A tryptophan lies among leucine, phenylalanine and methionine side chains on a peptidase from Sphingomonadaceae, with loops rich in acidic and polar residues close by. This is our target site, and our binder is a 71-residue miniprotein that meets it with four strands.

The target sequence: MKSVNPVIAAGLGAFATPLIAATPVSASDETVETSYFEGRWAFAEETCDRPTNWTFDAGGNFQSQDLTGSWQWTEGRLELNLVDQALDEETGEAGGRFQMEGPVQIAGDDQFSFIIEPDSYILKRC

The starting binder: MRRELSEEEVLEIIETKENIIKYEVGENLDGGKKVKYRYSYYEGDYLYIFYVIYEPDGKDIVDITYYYDLR

Modelled complex:
């Protein structure tokens, strides 16, 4: 037989600002500094020796294989503005410009998820 | 080992595989009439890069090209 816990939750009567209106969970529920992203990152099923590993440098430059460009972390959103340096061998045209932008979910010091609906990517620090 | 892919196989990979990385369109081609995506896909020791170009409706495919690297 288990006695019930008598302290029935008058605790919410703590008027202590329950996170009622301010509790919509954003996808970026932790604050990290920009330097958190600096370095080399691999997607969850990559090893850290792949040409597609993501590299963020402290000057705001990004590289992954033939993709180069800029990155910034602002107001809980990660933004990449990329130029694909590969040339199409048949046309001679560059691969184009690409943008990825969205919130992240931080999972400790060495992992985050980058969310670009409907997709989500897990990145692990190398 | 190197593996050649048909266009049908590329589309199936893009639609079904979980280890695909899609880079969003940031550039319209041909004066804004076409849009392009880049995809990265690993299989074994191969990395594939797919480019898919769509008509402005975002549905009809104009072209699929790819290359791969062994790393």
């Amino acid at each position: 037989m288990k006695s019930v816990n008598p302290v029935i939750a008058a605790g919410l009567g703590a008027f202590a600002t329950p996170l009622i209106a301010a509790t919509p969970v954003s996808a970026s529920d932790e604050t990290v500094e920009t330097s958190y992203f600096e370095g080399r990152w691999a997607f969850a099923e990559e090893t850290c020796d792949r040409p597609t590993n993501w590299t963020f440098d402290a000057g705001g430059n990004f590289q992954s294989q033939d993709l180069t460009g800029s990155w910034q972390w602002t107001e809980g959103r990660l933004e990449l503005n990329l130029v694909d340096q590969a040339l199409d061998e048949e046309t001679g045209e560059a691969g184009g410009r690409f943008q990825m932008e969205g919130p992240v979910q931080i999972a400790g010091d060495d992992q985050f998820s980058f969310i670009i609906e409907p997709d989500s990517y897990i990145l692990k620090r190398c | 080992m190197r593996r050649e892919l048909s266009e049908e196989e590329v589309l199936e990979i893009i639609e079904t595989k979980e280890n695909i990385i899609k880079y969003e369109v940031g550039e319209n081609l041909d004066g804004g009439k076409k849009v392009k995506y880049r995809y990265s896909y690993y299989e074994g020791d191969y990395l594939y890069i797919f480019y898919v170009i769509y008509e402005p409706d975002g549905k009809d495919i104009v072209d699929i090209t790819y290359y791969y690297d062994l790393r």

All structures here are models, and every effect on binding is a computed estimate that no experiment has tested. Each step makes substitutions in the current lead, the best binder so far.

Binder Glu24 sits near the like-charged target Asp119, Arg38 touches target Gln65, Leu67 and Phe98 and salt-bridges to Asp84, and binder Tyr42 rests on target Glu46 and Arg50. Would you rate E24T/R38T/Y42H as positive, negative or null for affinity?

Negative, the prediction says. The variant finds no reliable placement on the target. Losing the arginine's contacts may outweigh any relief of charge repulsion, though the three substitutions cannot be separated.

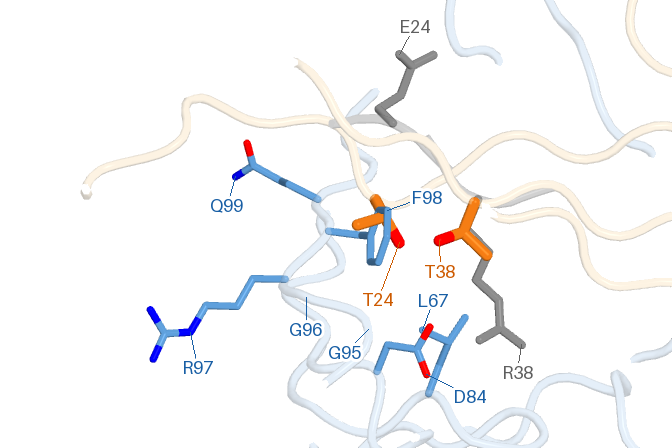
R38T and E24T on the earlier pose, with old side chains gray, new ones orange, and target residues including Leu67, Asp84 and Phe98 blue. Each close-up shows one of several predicted models, with close polar atoms joined by dashes; only those that persist from model to model count as bonds in the text.

Binder Ile21 leans on target Phe43, and Tyr42 on target Glu46 and Arg50. Is this binder improved by I21W/Y42H?

It appears not; predicted binding worsens. The pose is again uncertain. Tryptophan may be too bulky here, or the histidine shared with the previous step may be responsible.

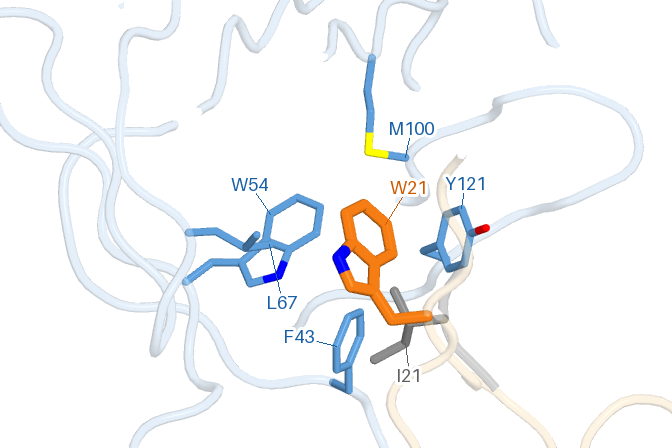
I21W beside target Phe43, Trp54 and Tyr121.

Binder Lys17 and Lys34 sit in loops without steady target contacts, while Glu27 grazes target Arg97. Does K17I/E27S/K34Y do anything to binding at all?

Yes, it is predicted to weaken it. No dependable pose emerges, and the sparse contacts of these positions do not explain why.

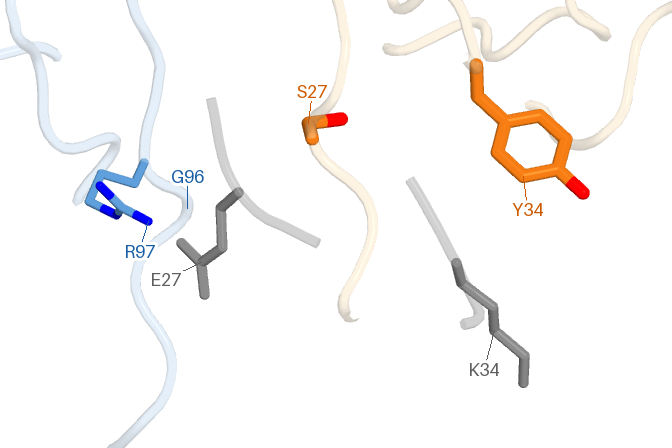
E27S and K34Y with target Gly96 and Arg97.

Binder Tyr23 hydrogen-bonds to target Trp54 amid Leu67, Leu82, Phe98 and Met100. Binder Tyr51 bonds to target Asp84, and Arg71 lies against target Pro51. What does Y23V/Y51E/R71P do to affinity?

It lowers the computed affinity, so the starting design remains the current lead. With no trustworthy pose, we can only infer that valine underfills the hydrophobic patch, or that glutamate repels target Asp84.

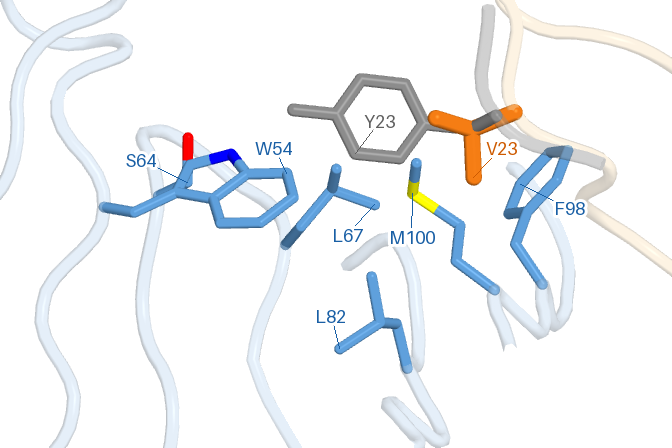
Y23V on the earlier pose, with target Trp54, Leu67, Phe98 and Met100.

Binder Glu24 is close to target Asp119, and Ser40 just reaches target Thr52. Is E24K/S40Q positive, negative or null for affinity?

Strongly positive, by prediction, and this becomes the current lead. Gln40 packs against target Thr52 and hydrogen-bonds to target Glu46, while Lys24 has no steady partner. The pose shifts, giving up contacts that include binder Gly26's backbone bond to target Arg97. Removing a repulsion and extending a polar side chain toward the loop could both contribute.

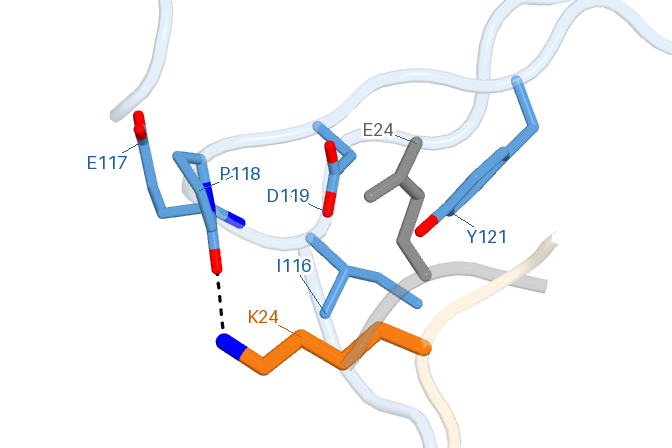
E24K near target Glu117, Asp119 and Tyr121, with the old binder laid onto the new pose.

In this lead, binder Tyr67 rests on target Ala86, while binder Met1 and Arg71 have no stable contact. Does M1N/Y67A/R71M improve the binder?

It appears not; modelled binding is far worse. Asn1 and Ala67 hold nothing, and Met71 only brushes target Arg50. As the binder shifts, its Arg38 and Tyr51 lose their bonds to target Asp84, although its Lys36 gains one. The ring at 67 may have braced the sheet.

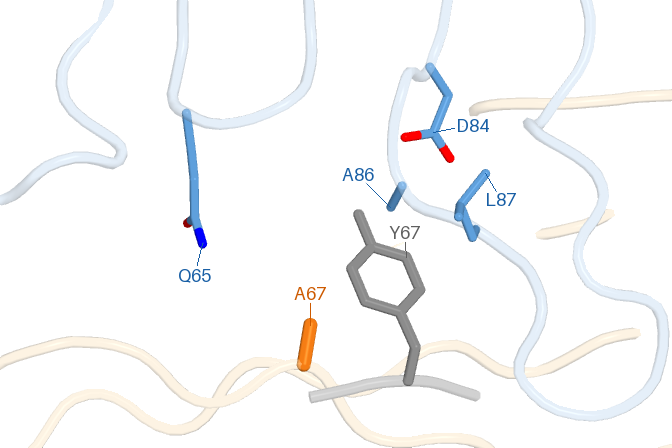
Y67A with target Gln65, Asp84, Ala86 and Leu87.

Binder Ile21 contacts target Phe43 and Glu45, Val25 contacts target Phe98, and the binder's Met1 is free. Does M1Y/I21N/V25M affect binding at all?

Yes, it weakens it greatly in the prediction. The binder adopts a different pose, with Met25 on target Met100 and neither Tyr1 nor Asn21 engaged. Polar asparagine is plausibly a poor replacement for isoleucine against a phenyl ring.

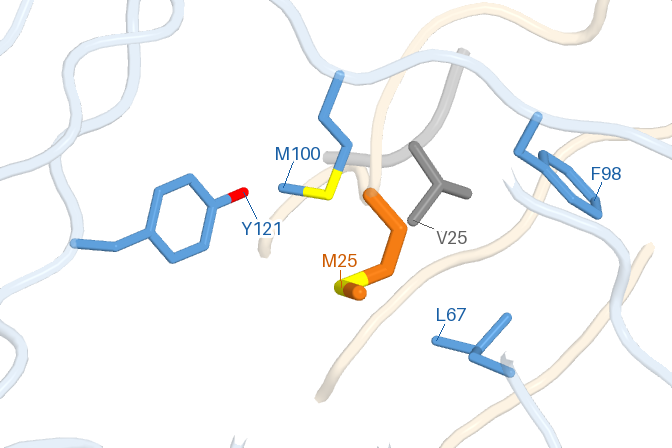
V25M among target Leu67, Phe98, Met100 and Tyr121.

Binder Tyr23 now nestles against target Phe43, Leu67 and Met100, whereas binder Lys24 and Asp69 lack steady partners. What happens to affinity with Y23T/K24I/D69T?

Predicted affinity falls sharply. Thr23 reaches only target Phe43, Ile24 meets target Ile116 and Tyr121, and Thr69 stays free. The added packing at 24 apparently cannot make up for a small polar residue in the hydrophobic patch.

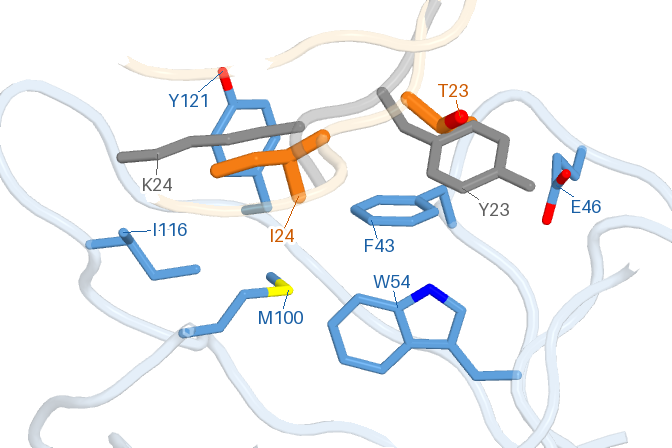
Y23T and K24I with target Phe43, Trp54, Ile116 and Tyr121, the old binder superposed on the new pose.

With binder Lys24 unengaged and Tyr67 on target Ala86, how would you rate K24F/Y67T: positive, negative or null?

Strongly negative for expected affinity. Phe24 bonds to target Tyr121 through its backbone, which needs no aromatic ring, and Thr67 skims target Gln65. Binder Arg38 and Tyr51 again lose their bonds to target Asp84, as they did with alanine at 67, which supports a bracing role for the tyrosine.

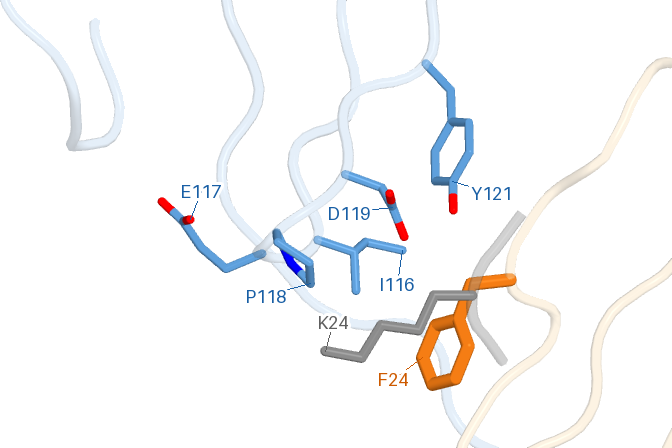
K24F near target Ile116, Asp119 and Tyr121.

Binder Tyr23 covers target Phe43, Leu67 and Met100, and Gln40 engages target Glu46 and Thr52. Is the binder better for Y23K/Q40S?

It appears not; predicted binding is much worse, and no convincing pose remains. Burying a lysine's charge among hydrophobic groups is probably costly, and serine probably lacks glutamine's reach.

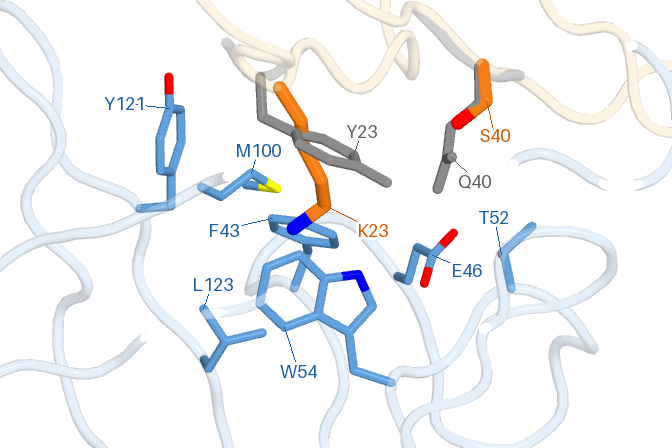
Y23K and Q40S on the earlier pose, with target Phe43, Glu46, Thr52 and Trp54.

Binder Tyr23 has those same three partners, Val25 touches target Phe98, and Val10 in the binder's helix makes no steady contact. Does V10A/Y23M/V25I do anything to binding?

Yes, it strengthens predicted binding greatly, and all three substitutions pass into the current lead. Met23 touches target Phe43, Trp54, Met100 and Tyr121, Ile25 spans target Leu67 and Phe98, and Ala10 stays unengaged. The pose shifts, bringing binder Asn28 onto target Phe98 and binder Leu29 into a backbone bond with target Arg97, while binder Arg38 loses its salt bridge. Flexible methionine may fit the patch better than a rigid ring, with isoleucine filling space beside it, but no substitution is tested alone.

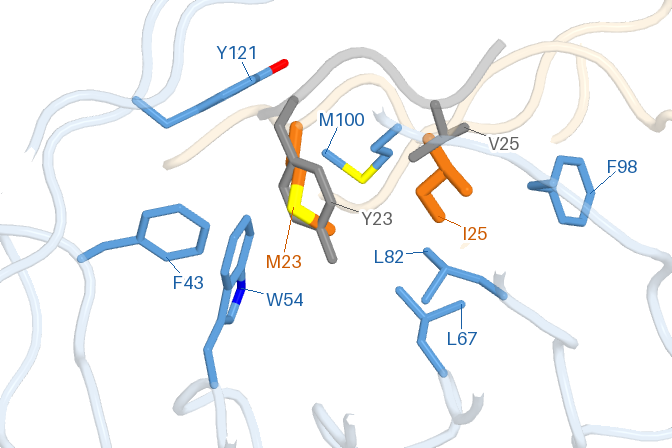
Y23M and V25I with target Phe43, Trp54, Leu67, Phe98 and Met100.

Binder Lys22 makes glancing contact with target Tyr121, and binder Tyr46 has no steady partner. What does K22R/Y46N do to affinity?

It lowers it in the model. Arg22 gains a salt bridge to target Asp119 and a backbone bond to target Tyr121, and Asn46 stays free. Elsewhere, binder Lys36 loses its bridge to target Asp84, and binder Arg38 and Gln40 their bonds to target Thr52. Those losses may outweigh the gain.

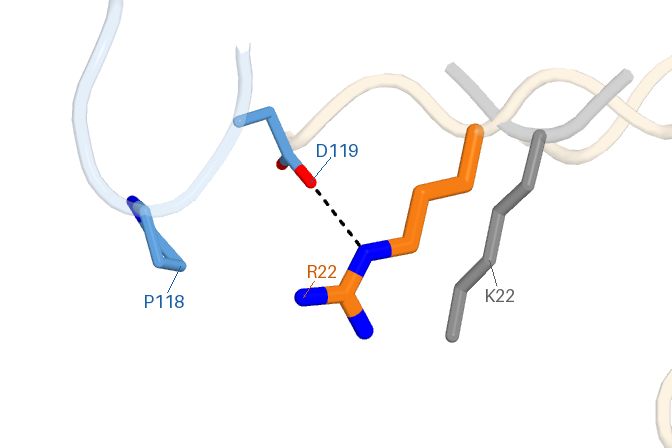
K22R beside target Pro118 and Asp119.

Binder Ile25 lies across target Leu67 and Phe98, and Ile49 across target Thr52 and Gln65. Would you call I25V/I49S positive, negative or null?

Negative, with a large predicted loss. Val25 keeps only target Phe98, Ser49 holds nothing, and the shifted binder loses its Leu29 backbone bond to target Arg97. The nonpolar bulk of one or both isoleucines seems to help seat the sheet.

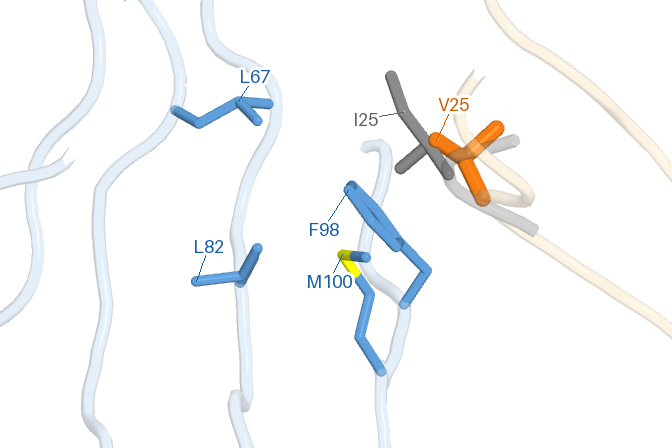
I25V with target Leu67, Leu82, Phe98 and Met100.

Binder Lys22 and Leu70 only brush target Tyr121 and Arg50, respectively. Is the binder improved by K22R/L70Y?

It appears not; computed binding worsens greatly. This time Arg22 merely grazes target Tyr121, and Tyr70 has no lasting contact. Both bonds to target Thr52 disappear, as in the other variant carrying K22R, but the local contacts do not explain so large a drop.

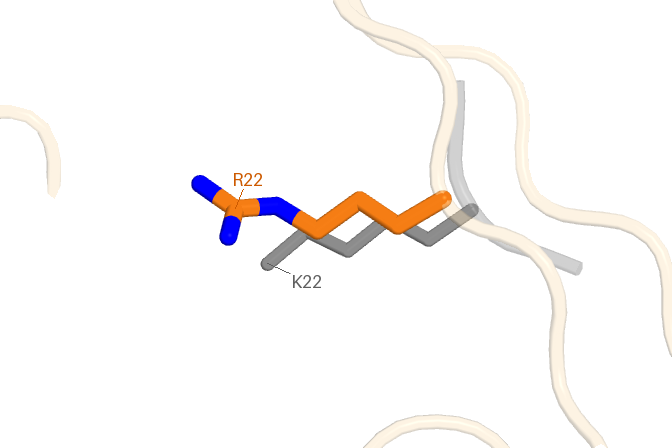
K22R, with no target residue near enough to draw.

Neither Tyr54 nor Tyr68 of the binder touches the target steadily. Does Y54L/Y68D matter to binding at all?

Yes, it is predicted to weaken it severely. The new side chains are also unengaged, yet the pose moves, parting binder Met23 from target Trp54 and Tyr121, and Ile25 from target Leu67. Perhaps the tyrosines support the binder's own fold; aspartate in particular is a poor strand former.

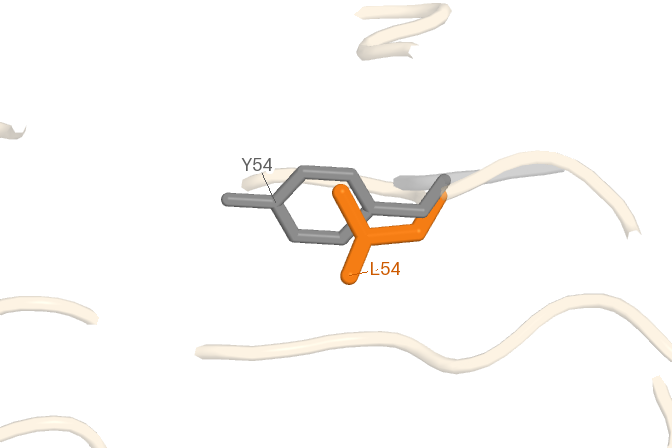
Y54L, with the old binder laid onto the new pose and no target residue close enough to show.

Binder Glu27 lightly touches target Arg97 and Phe98, as Leu70 does target Arg50. Where does E27S/L70Y take affinity?

Far down, by prediction. Neither new residue holds the target, and in the shifted pose binder Met23, Ile25 and Asn28 each lose packing. Both substitutions have appeared in other losing combinations, so either could be responsible.

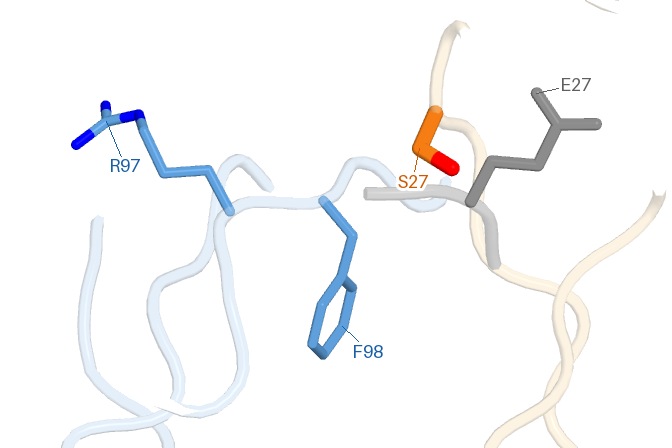
E27S near target Arg97 and Phe98.

Binder Leu29 pairs backbones with target Arg97 and packs against it and target Phe98, while binder Tyr67 now hydrogen-bonds to target Asp66. Is L29E/Y67A positive, negative or null?

Heavily negative for modelled affinity. Glu29 and Ala67 both lose contact, and binder Asp30 loses its salt bridge to target Arg97. A nearby arginine does not guarantee a glutamate a partner; leucine's packing may be what holds this loop in place.

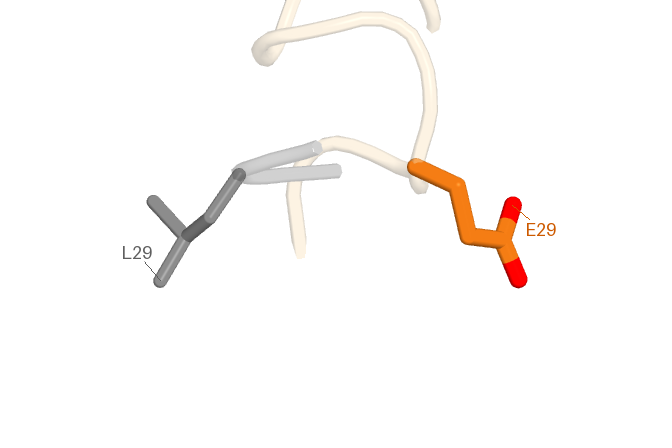
L29E, with the old binder superposed on the new pose and no target residue within drawing range.

Binder Lys24 bonds through its backbone to target Tyr121, and Leu29 sits on target Arg97 and Phe98. Does K24W/L29D make a better binder?

It appears not; expected binding is far weaker. Trp24 keeps the backbone bond and adds target Ile116, but Asp29 is detached and binder Met23 slips off target Trp54. Again, extra packing at 24 seems unable to offset a loss elsewhere.

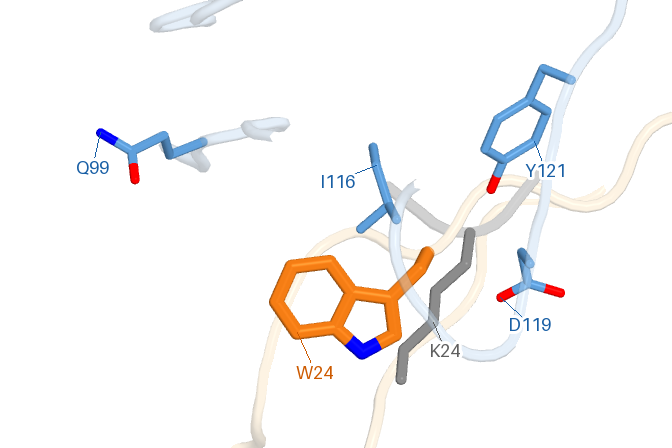
K24W with target Gln99, Ile116, Asp119 and Tyr121.

Binder Leu29 and Asp30 both grip target Arg97, the aspartate through a salt bridge. Does L29K/D30N change binding at all?

Yes, predicted binding weakens greatly. Neither Lys29 nor Asn30 keeps a steady contact. Charges of either sign at 29 thus accompany the same detachment, suggesting that leucine's nonpolar surface is what matters, although each variant carries a second substitution.

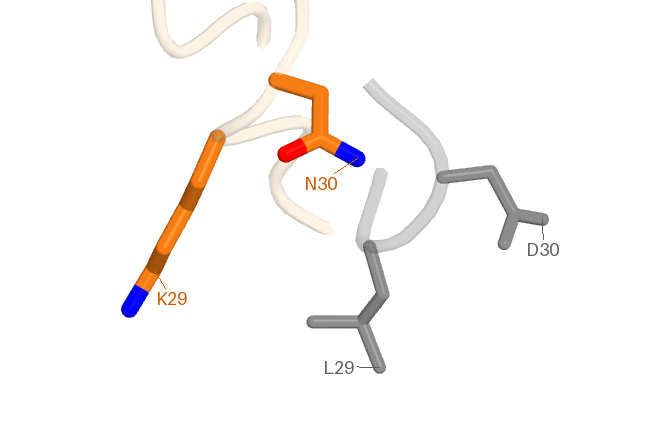
L29K and D30N, with the old binder laid onto the new pose and no target residue near enough to appear.

The best design overall is therefore V10A/Y23M/E24K/V25I/S40Q, which has a confidently modelled interface and is predicted to bind far better than the start.

Its sequence: MRRELSEEEALEIIETKENIIKMKIGENLDGGKKVKYRYQYYEGDYLYIFYVIYEPDGKDIVDITYYYDLR

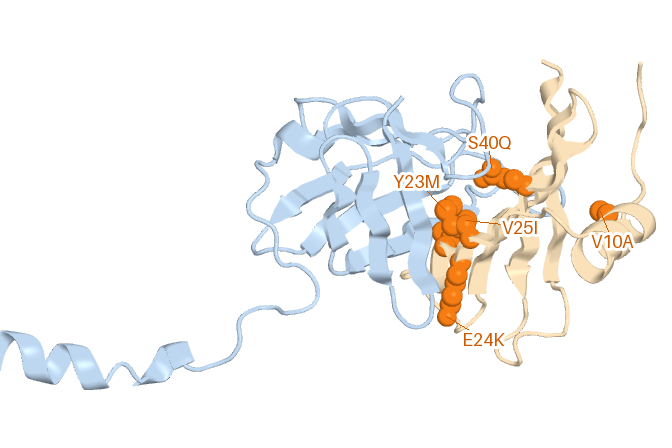
The whole final complex, with the target pale blue, the binder pale orange and side chains that differ from the start as orange spheres.

What, then, does this target want? The predictions favor a hydrophobic row along the binder's first strand: Ile21 on target Phe43, a flexible Met23 against target Trp54 and its neighbors, and Ile25 across target Leu67 and Phe98. In the following loop, they favor nonpolar Leu29 and acidic Asp30, which together hold target Arg97 by packing, a backbone bond and a salt bridge. At 24 they favor lysine over the starting glutamate near target Asp119, though that substitution arrives together with Gln40.

Over the polar part of the site, the favored side chains have reach. Binder Gln40 bonds to target Glu46 and Thr52, Arg38 to target Thr52 and Ser64, and Lys36 pairs with target Asp84. Binder Tyr42, Tyr51 and Tyr67 bond to target Glu46, Gln65 and Asp66, respectively, with binder Ile49 supplying packing. Binder Asp69 and Arg71 pair with target Arg50 and Asp49.

The predictions disfavor combinations that put small or charged residues at 23, put charge at 29, shrink 21, 25, 49 or 67, or include K22R or L70Y. They also caution against treating residues outside the interface, such as binder Tyr54 and Tyr68, as free to change, and against trusting one new contact when the rest of the sheet loses its seat.